Researcher: The target is an SH3b domain-containing protein from Paracoccus, with this sequence: MRLPVLTFGLSMLLAAPAMAAPDPALPTLFDVSGVAADDRLNIRERPAAKAPVIGMLAPDARGVEVVARQNGWALVNTAERAGWVNARYLKPRPGIWADGALPPTLSCAGTEPFWSLRQVGDQLVYETPSSSRAMRRQTVLGEAAAQRPVRTVVAADGKGRMTAVIQPAQCSDGMSDRIYGLTAVLLFEQGEQASRMMTGCCRIAP

The starting binder is this nanobody: DVQLQASGGGSVQAGGSLRLSCVASQNITDFWYTGWYRQVPGSQRERVALIGGKKADYAGSVEGRFTISRDNAKNSIYLQMNNLKPEDSAVYYCRAFWFGSYWGQGTQVTVSS

This is the structural model for those sequences.
């Protein structure tokens, strides 16, 4: 006397084809991945496998800023010029564009006139050849409904307020053959003085 | 940490020339821009010249006499100073703009009449 064995049919679930993850919004940081330790990732003049090599990335390179993509190629900067890397060897770094924040390494500059903007703790430091102005960061805003690398930053000191709008666009510094992935518009408001506007480019790689 | 080492100062008669050098501890192409400042005792440091990639900017008092240049392979920034005047006497500092503002140690330039 033995109990009946219930045979459960094993249903083979057909795996749905893996959907490619959406490409991250640019610019953002990537790490080199899938390159042998004794090899390198070439940076090329054009987005093609036979294009002249103009630079390289180490197989363990981290924090590579990608400013544009085209047909499986990623645009990066090397030695003050732009070049192309096969994007299959790049893995996006998460958390670069956290809600309500700037990337910690983000800095901006312009050349007509010369200026720079950098982050020091909770301050934005605006510098020119003849001056330095530290302003406390008051507000960092992103877009209400989108997860794009667009930020509006408000900072102030005892003299007034700066509003910086940082957004994705290809940007030339007029100084090099680099192509940055961010523009900046800075508005300065200082009491009785006329408001002033500065423009420039930003980067997030160091 | 970024280190800048300036050198090439000295004494020269008016109308003479000197060349200042500044060596950086890292690739100078990583900076937004670099340059030279100078300071007379009792005054603030003043801009002499700035350079980024293809563009240079000069103070009006030195334009036509001074030339800033770079050698990226040597991580070096140069200031060629020609037709020196007694008012060019100062301590000269190199500077880099990056995530911070970094200064080299000064090098004394003395121009005698």
């Amino acid at each position: 006397m033995r109990l009946p064995v219930l045979t459960f049919g094993l249903s083979m679930l057909l795996a749905a084809p893996a959907m490619a993850a959406p490409d991250p919004a640019l610019p953002t940081l990537f790490d080199v991945s899938g390159v042998a330790a004794d090899d390198r990732l070439n940076i090329r003049e054009r987005p093609a496998a036979k294009a002249p090599v103009i630079g390289m990335l180490a197989p363990d390179a981290r924090g590579v800023e990608v400013v544009a993509r085209q047909n499986g190629w990623a645009l990066v900067n090397t030695a003050e010029r732009a070049g192309w890397v096969n994007a299959r060897y790049l893995k996006p770094r998460p958390g670069i564009w956290a809600d309500g924040a700037l990337p910690p390494t983000l800095s901006c500059a312009g050349t007509e006139p010369f200026w720079s903007l950098r982050q020091v703790g909770d301050q934005l430091v605006y510098e020119t050849p003849s001056s330095s102005r530290a302003m406390r960061r008051q507000t960092v805003l992103g877009e209400a409904a989108a997860q794009r690398p667009v930020r509006t930053v408000v900072a102030a000191d005892g003299k007034g307020r700066m509003t910086a709008v940082i957004q994705p666009a290809q940007c030339s510094d007029g100084m090099s053959d680099r192509i940055y992935g961010l523009t900046a518009v800075l508005l300065f408001e200082q009491g009785e003085q006329a408001s002033r506007m500065m423009t420039g480019c930003c980067r997030i790689a160091p | 940490d970024v280190q800048l080492q300036a050198s090439g100062g000295g004494s020269v008669q008016a109308g003479g020339s000197l060349r200042l050098s500044c060596v950086a501890s890292q690739n100078i192409t990583d900076f937004w821009y670099t340059g030279w400042y100078r300071q007379v005792p009792g005054s603030q440091r003043e801009r002499v010249a700035l350079i980024g990639g293809k563009k240079a900017d000069y103070a009006g008092s030195v334009e036509g006499r001074f030339t800033i240049s770079r050698d990226n392979a040597k991580n070096s920034i140069y200031l060629q100073m020609n037709n020196l005047k007694p008012e060019d006497s100062a301590v000269y500092y190199c500077r880099a703009f990056w995530f911070g503002s970094y200064w080299g140690q000064g090098t004394q330039v003395t121009v005698s009449s």

Modeller: All the structures and binding outcomes here are computed predictions, not measurements.

Researcher: The first variant combines Y33K in the binder's CDR1 with F97L and S101Y in CDR3. How does it fare?

Modeller: It is predicted to bind far worse. In the parent, Y33 lies against target F114 and W115 and hydrogen-bonds to the W115 backbone, while F97 and S101 only graze the target. The variant has no reliable pose, and the blame can't be assigned to one swap.

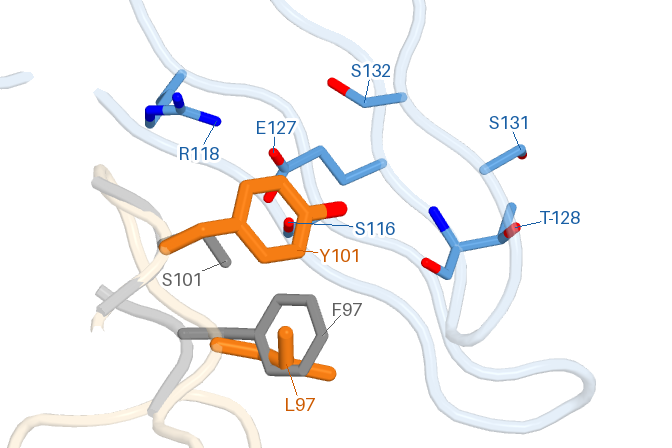
S101Y and F97L near target S116, R118 and E127, with the variant laid onto the parent's pose, old side chains gray, new ones orange and target residues blue. Dashes in these pictures mark polar contacts in a single prediction; only those that persist from model to model count as bonds in the text.

Researcher: What about Y33R alone?

Modeller: The calculation disfavors it. With the variant's placement uncertain, I can only infer that a long, positive side chain is a poor substitute for the ring beside target F114 and W115.

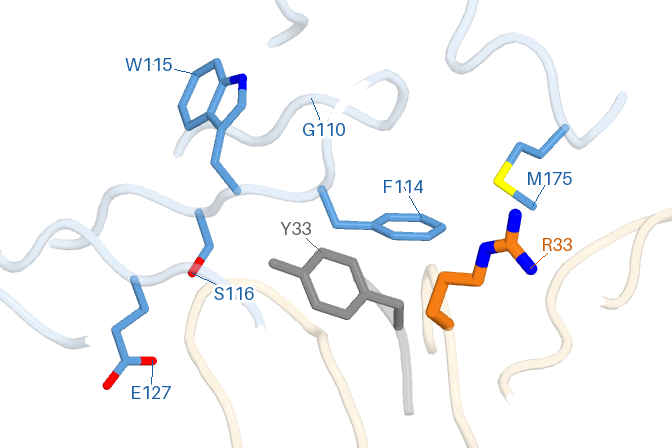
Y33R with target F114, W115 and M175.

Researcher: And F97T, in CDR3?

Modeller: Predicted binding is about the same, so the parent stays. F97 brushes target S116, E127 and T128, and the smaller threonine brushes only S116. Binder Y33 also stops packing on target W115. The ring at 97 seems to contribute little in this pose.

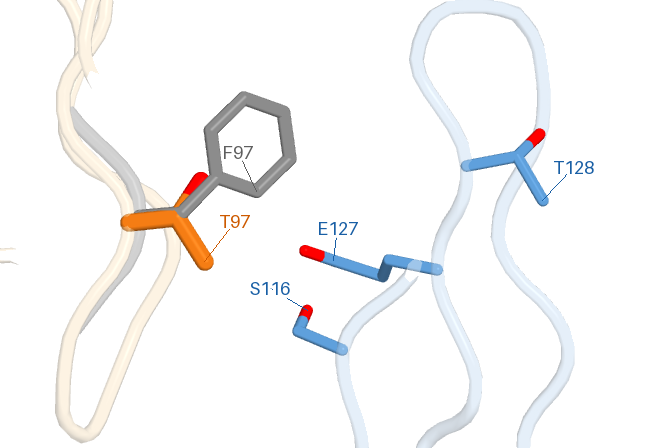
F97T with target S116, E127 and T128.

Researcher: What does Y33D do?

Modeller: It is predicted to bind better and becomes the parent. The binder shifts, and D33 rests against target F114 and M175, giving up W115. Binder F31 gains a backbone hydrogen bond to target R178, and binder W32 picks up target T111 and D173. In exchange, W32 loses its hold on target S107 and C108, and binder D30 loses its backbone bond to target R203. The benefit may come from reseating CDR1, since the aspartate makes no salt bridge.

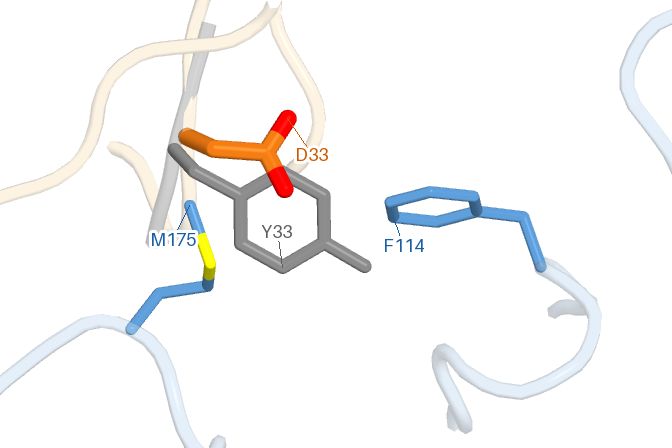
Y33D with target F114 and M175, the old binder laid onto the new pose.

Researcher: On that parent, what happens with D30E and W32F in CDR1, plus W98S in CDR3?

Modeller: They are expected to hurt badly. Position 30 stays at the fringe near target R178. F32 keeps target A109, T111 and D173 but loses C201. W98 had packed against target Y180 and R203, whereas serine just skims S116. Shrinking both tryptophans plausibly removes too much buried surface, though the swaps aren't separated here.

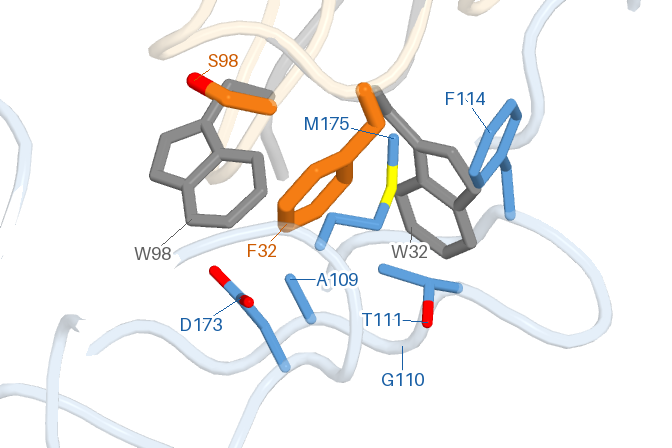
W32F and W98S with target A109, T111 and D173, the old binder laid onto the new pose.

Researcher: And D30E by itself?

Modeller: It is strongly disfavored by the calculation, and no dependable pose emerges. D30 only grazes target R178, and glutamate keeps its charge, so the contacts don't explain this. It does mean the tryptophan swaps needn't account for the previous result.

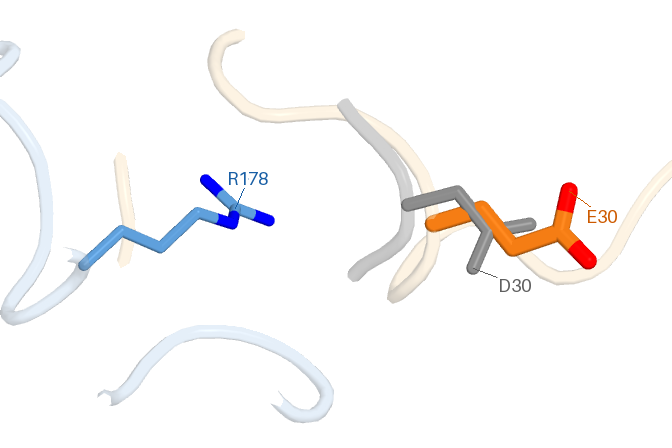
D30E near target R178, the variant laid onto the parent's pose.

Researcher: Suppose D30E and W98S come with D33F.

Modeller: That combination is favored by the calculation, and all three swaps carry forward. F33 meets target F114 and M175 as aspartate did, and a nonpolar ring may suit those greasy neighbors better. E30 remains peripheral, S98 gives up target Y180 and R203 for a faint touch on A109, and binder K54 loses its salt bridge to target D177. No swap can take sole credit, but the effect of D30E evidently needs reading in context.

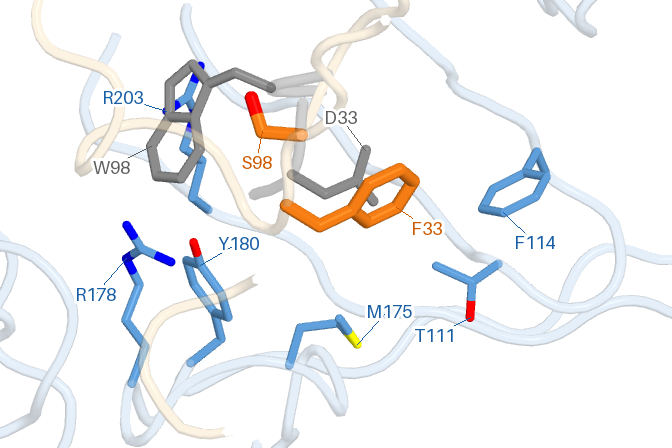
D33F and W98S with target F114, M175, Y180 and R203.

Researcher: How does W32F alone do now?

Modeller: It is predicted to bind worse. Phenylalanine still contacts target A109, T111, D173 and Y180, but it no longer reaches C201 and lacks the ring NH that hydrogen-bonds to Y180. Those losses probably matter in this pose.

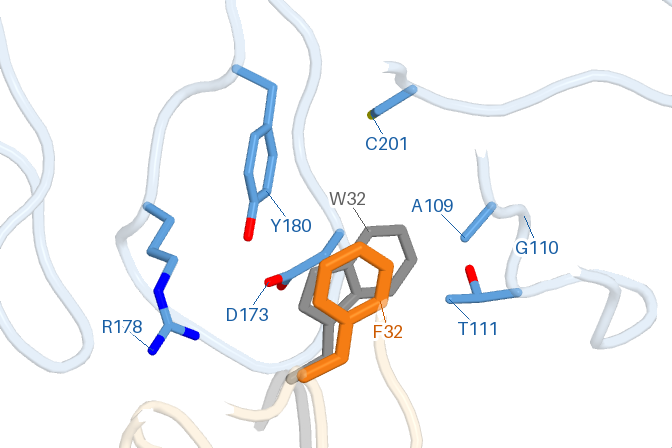
W32F with target A109, T111, D173, Y180 and C201.

Researcher: What about F33D with the CDR3 swaps R95W and F99Q?

Modeller: Predicted binding falls sharply, and the variant can't be placed with confidence. In the parent, F33 and R95 both lean on target F114, while F99 covers target S107, C108, A109, Y180, C202 and R203. Polar glutamine could fit that broad patch poorly, but either other swap might contribute.

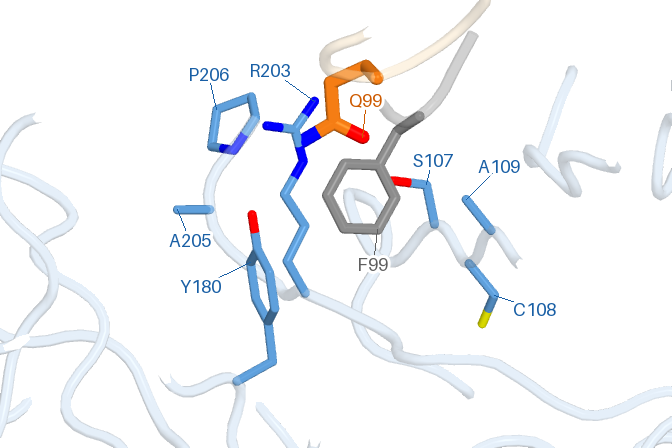
F99Q with target S107, A109, Y180 and R203, the variant laid onto the parent's pose.

Researcher: And T29K, in CDR1?

Modeller: It is expected to hurt a great deal. Lysine keeps threonine's packing on target E80 and backbone bond to R178, adding contact with A79 and a salt bridge to E80. But the binder moves. Its R95 and F97 gain contacts with target P129 and E127, while F31 and W32 lose their hydrogen bonds to target R178 and Y180, and F33 leaves target M175. The new charge pair apparently can't pay for that disturbance.

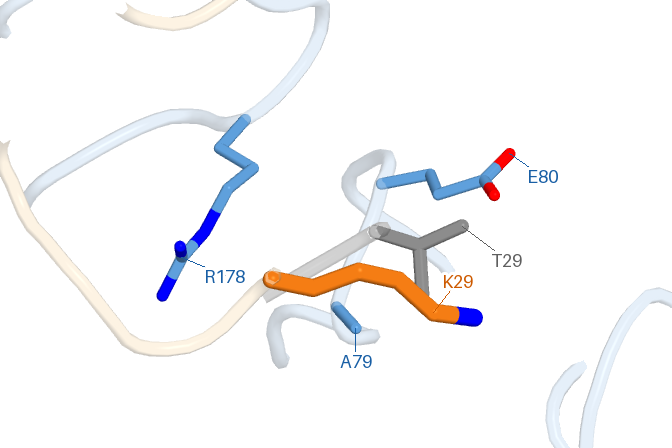
T29K with target A79, E80 and R178.

Researcher: What comes of W32F together with G52A and K54D in CDR2?

Modeller: This variant is predicted to bind better and is the new parent. In a shifted pose, F32 trades target Y180 and C201 for F114 and M175, and the new methyl of A52 also meets F114. K54 had held target M175 backbone to backbone and touched S176, whereas D54 has no stable contact.

Binder T29 and F31 release target R178, but binder F33 and framework Y37 engage target P129, and binder R95 forms a salt bridge with target E127. W32F was disfavored alone, so the CDR2 swaps may allow a seating that suits the smaller ring.

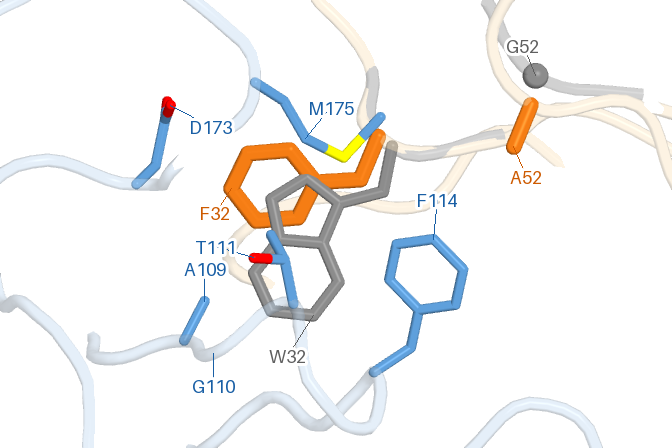
W32F and G52A with target T111, F114, D173 and M175, the old binder laid onto the new pose.

Researcher: From there, how about F32L, F33N and F99Y?

Modeller: The calculation strongly disfavors them and gives no trustworthy pose. The parent's F32 and F33 both press on target F114, and F99 occupies the patch around target Y180. Removing two rings and adding a hydroxyl to the third likely disrupts that packing, though I can't apportion the damage.

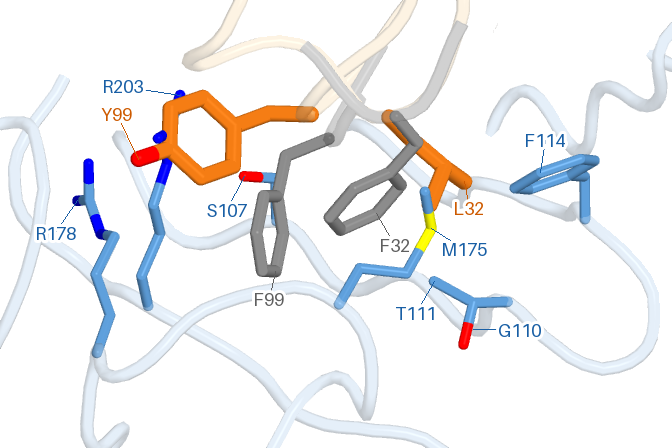
F99Y and F32L with target S107, F114, M175 and R203, the variant laid onto the parent's pose.

Researcher: What does S101Y do on its own?

Modeller: It is predicted to bind far worse. Serine hydrogen-bonds to target E127, and tyrosine replaces that bond with packing along E127, T128 and P129. Although binder R70 gains a salt bridge to target E80, F32 loses target F114 and M175, and F33 loses P129. Extra bulk in CDR3 seems to come at the expense of the CDR1 rings.

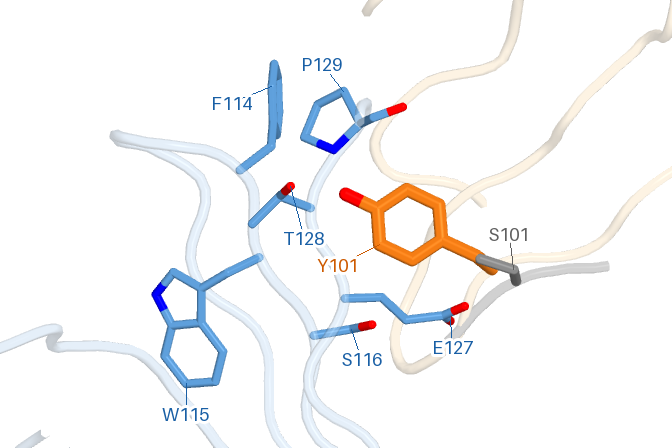
S101Y with target E127, T128 and P129.

Researcher: And L50N in CDR2, with F99M and G100L in CDR3?

Modeller: Together they are expected to hurt severely. N50 and L100 pack on target F114 and R118 respectively, where their predecessors made only glancing contacts. However, M99 abandons the phenylalanine's broad patch for target T105. The binder shifts, bringing its T29 back to target E80 and R178 while F32 loses target T111, F114 and D173. The lost aromatic packing is a plausible cause.

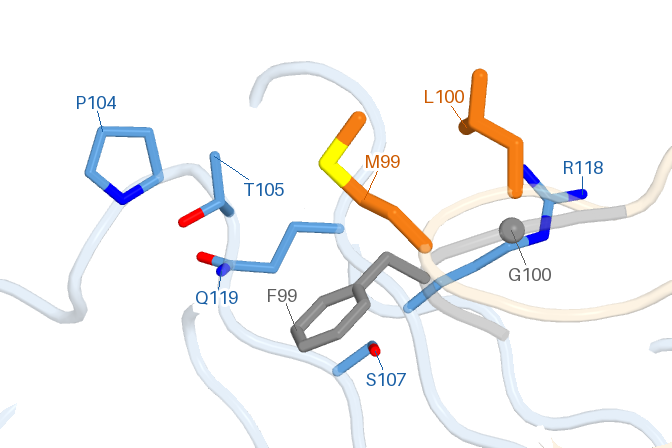
F99M and G100L with target T105, S107 and R118, the old binder laid onto the new pose.

Researcher: How does F33A compare with the parent?

Modeller: Its predicted binding is much worse. Alanine still touches target F114 but doesn't reach P129. Binder F97 takes up P129 and loses target F114, W115 and S116. This suggests that F33 both packs on the target and helps keep F97 in place.

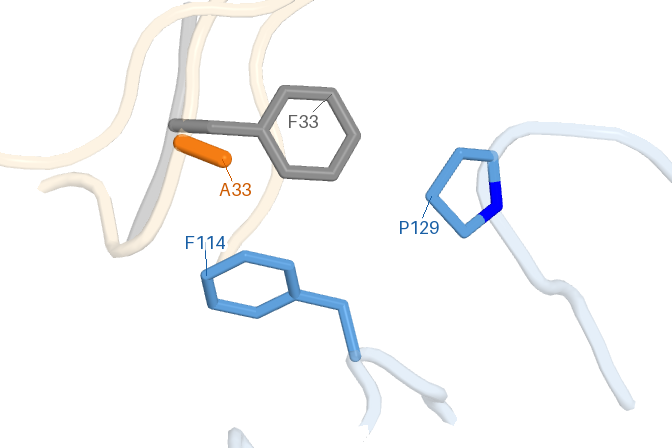
F33A with target F114 and P129.

Researcher: And G100R?

Modeller: The calculation is essentially indifferent, and the parent is kept. Glycine lies lightly against target S116, R118 and E127. Arginine packs on R118, bringing like charges together. Binder S101 gains a backbone hydrogen bond to target E127, while binder F97 loses target T128, so gains and costs may cancel.

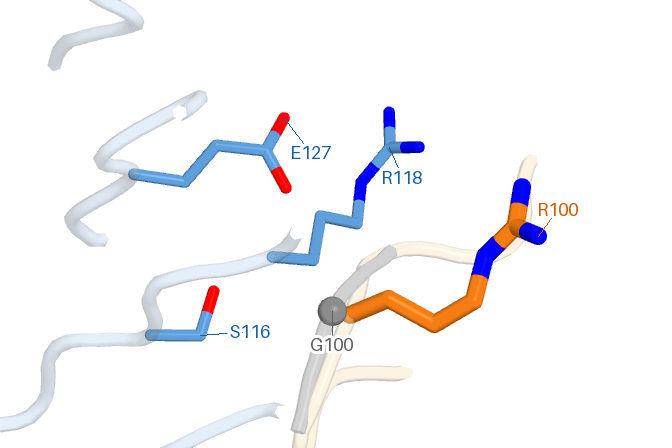
G100R with target S116, R118 and E127.

Researcher: Which design comes out best overall?

Modeller: The one carrying D30E, W32F, Y33F, G52A, K54D and W98S relative to the start. It is predicted to bind far better than the starting nanobody, with a confidently modelled interface. Its sequence is: DVQLQASGGGSVQAGGSLRLSCVASQNITEFFFTGWYRQVPGSQRERVALIAGDKADYAGSVEGRFTISRDNAKNSIYLQMNNLKPEDSAVYYCRAFSFGSYWGQGTQVTVSS

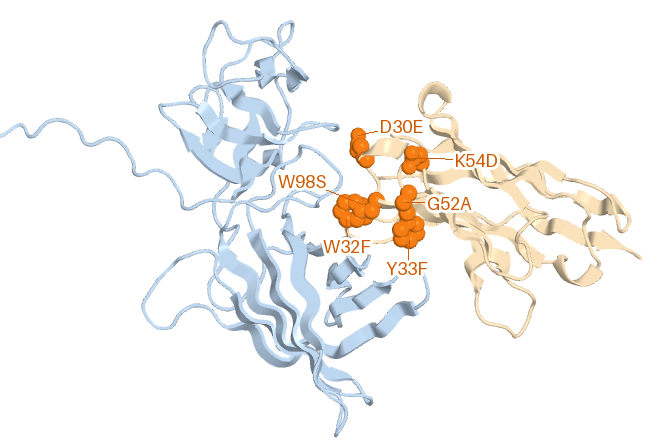
The whole final complex, with the target pale blue, the binder pale orange and side chains that differ from the start as orange spheres.

Researcher: What does this target want from a binder?

Modeller: The predictions favor aromatic packing around target F114, supplied by binder F32, F33 and F97, with small A52 alongside. Binder F99 covers a second patch around target A109, Y180 and R203. The ring at 33 has the most direct support, since F99 changes only alongside other swaps and F97 is dispensable in the starting pose.

Polar contacts complete the modelled interface: positive R95 and small, hydroxyl-bearing S101 on the binder engage target E127, and binder Y37 hydrogen-bonds to the backbone of target P129. Binder position 100 tolerates arginine.

On the parents where they appear, the predictions disfavor alanine or a positive side chain at binder position 33, tyrosine at 101 and lysine at 29. They favor judging swaps in context, because D30E and W32F are each expected to hurt alone, yet both belong to the best design.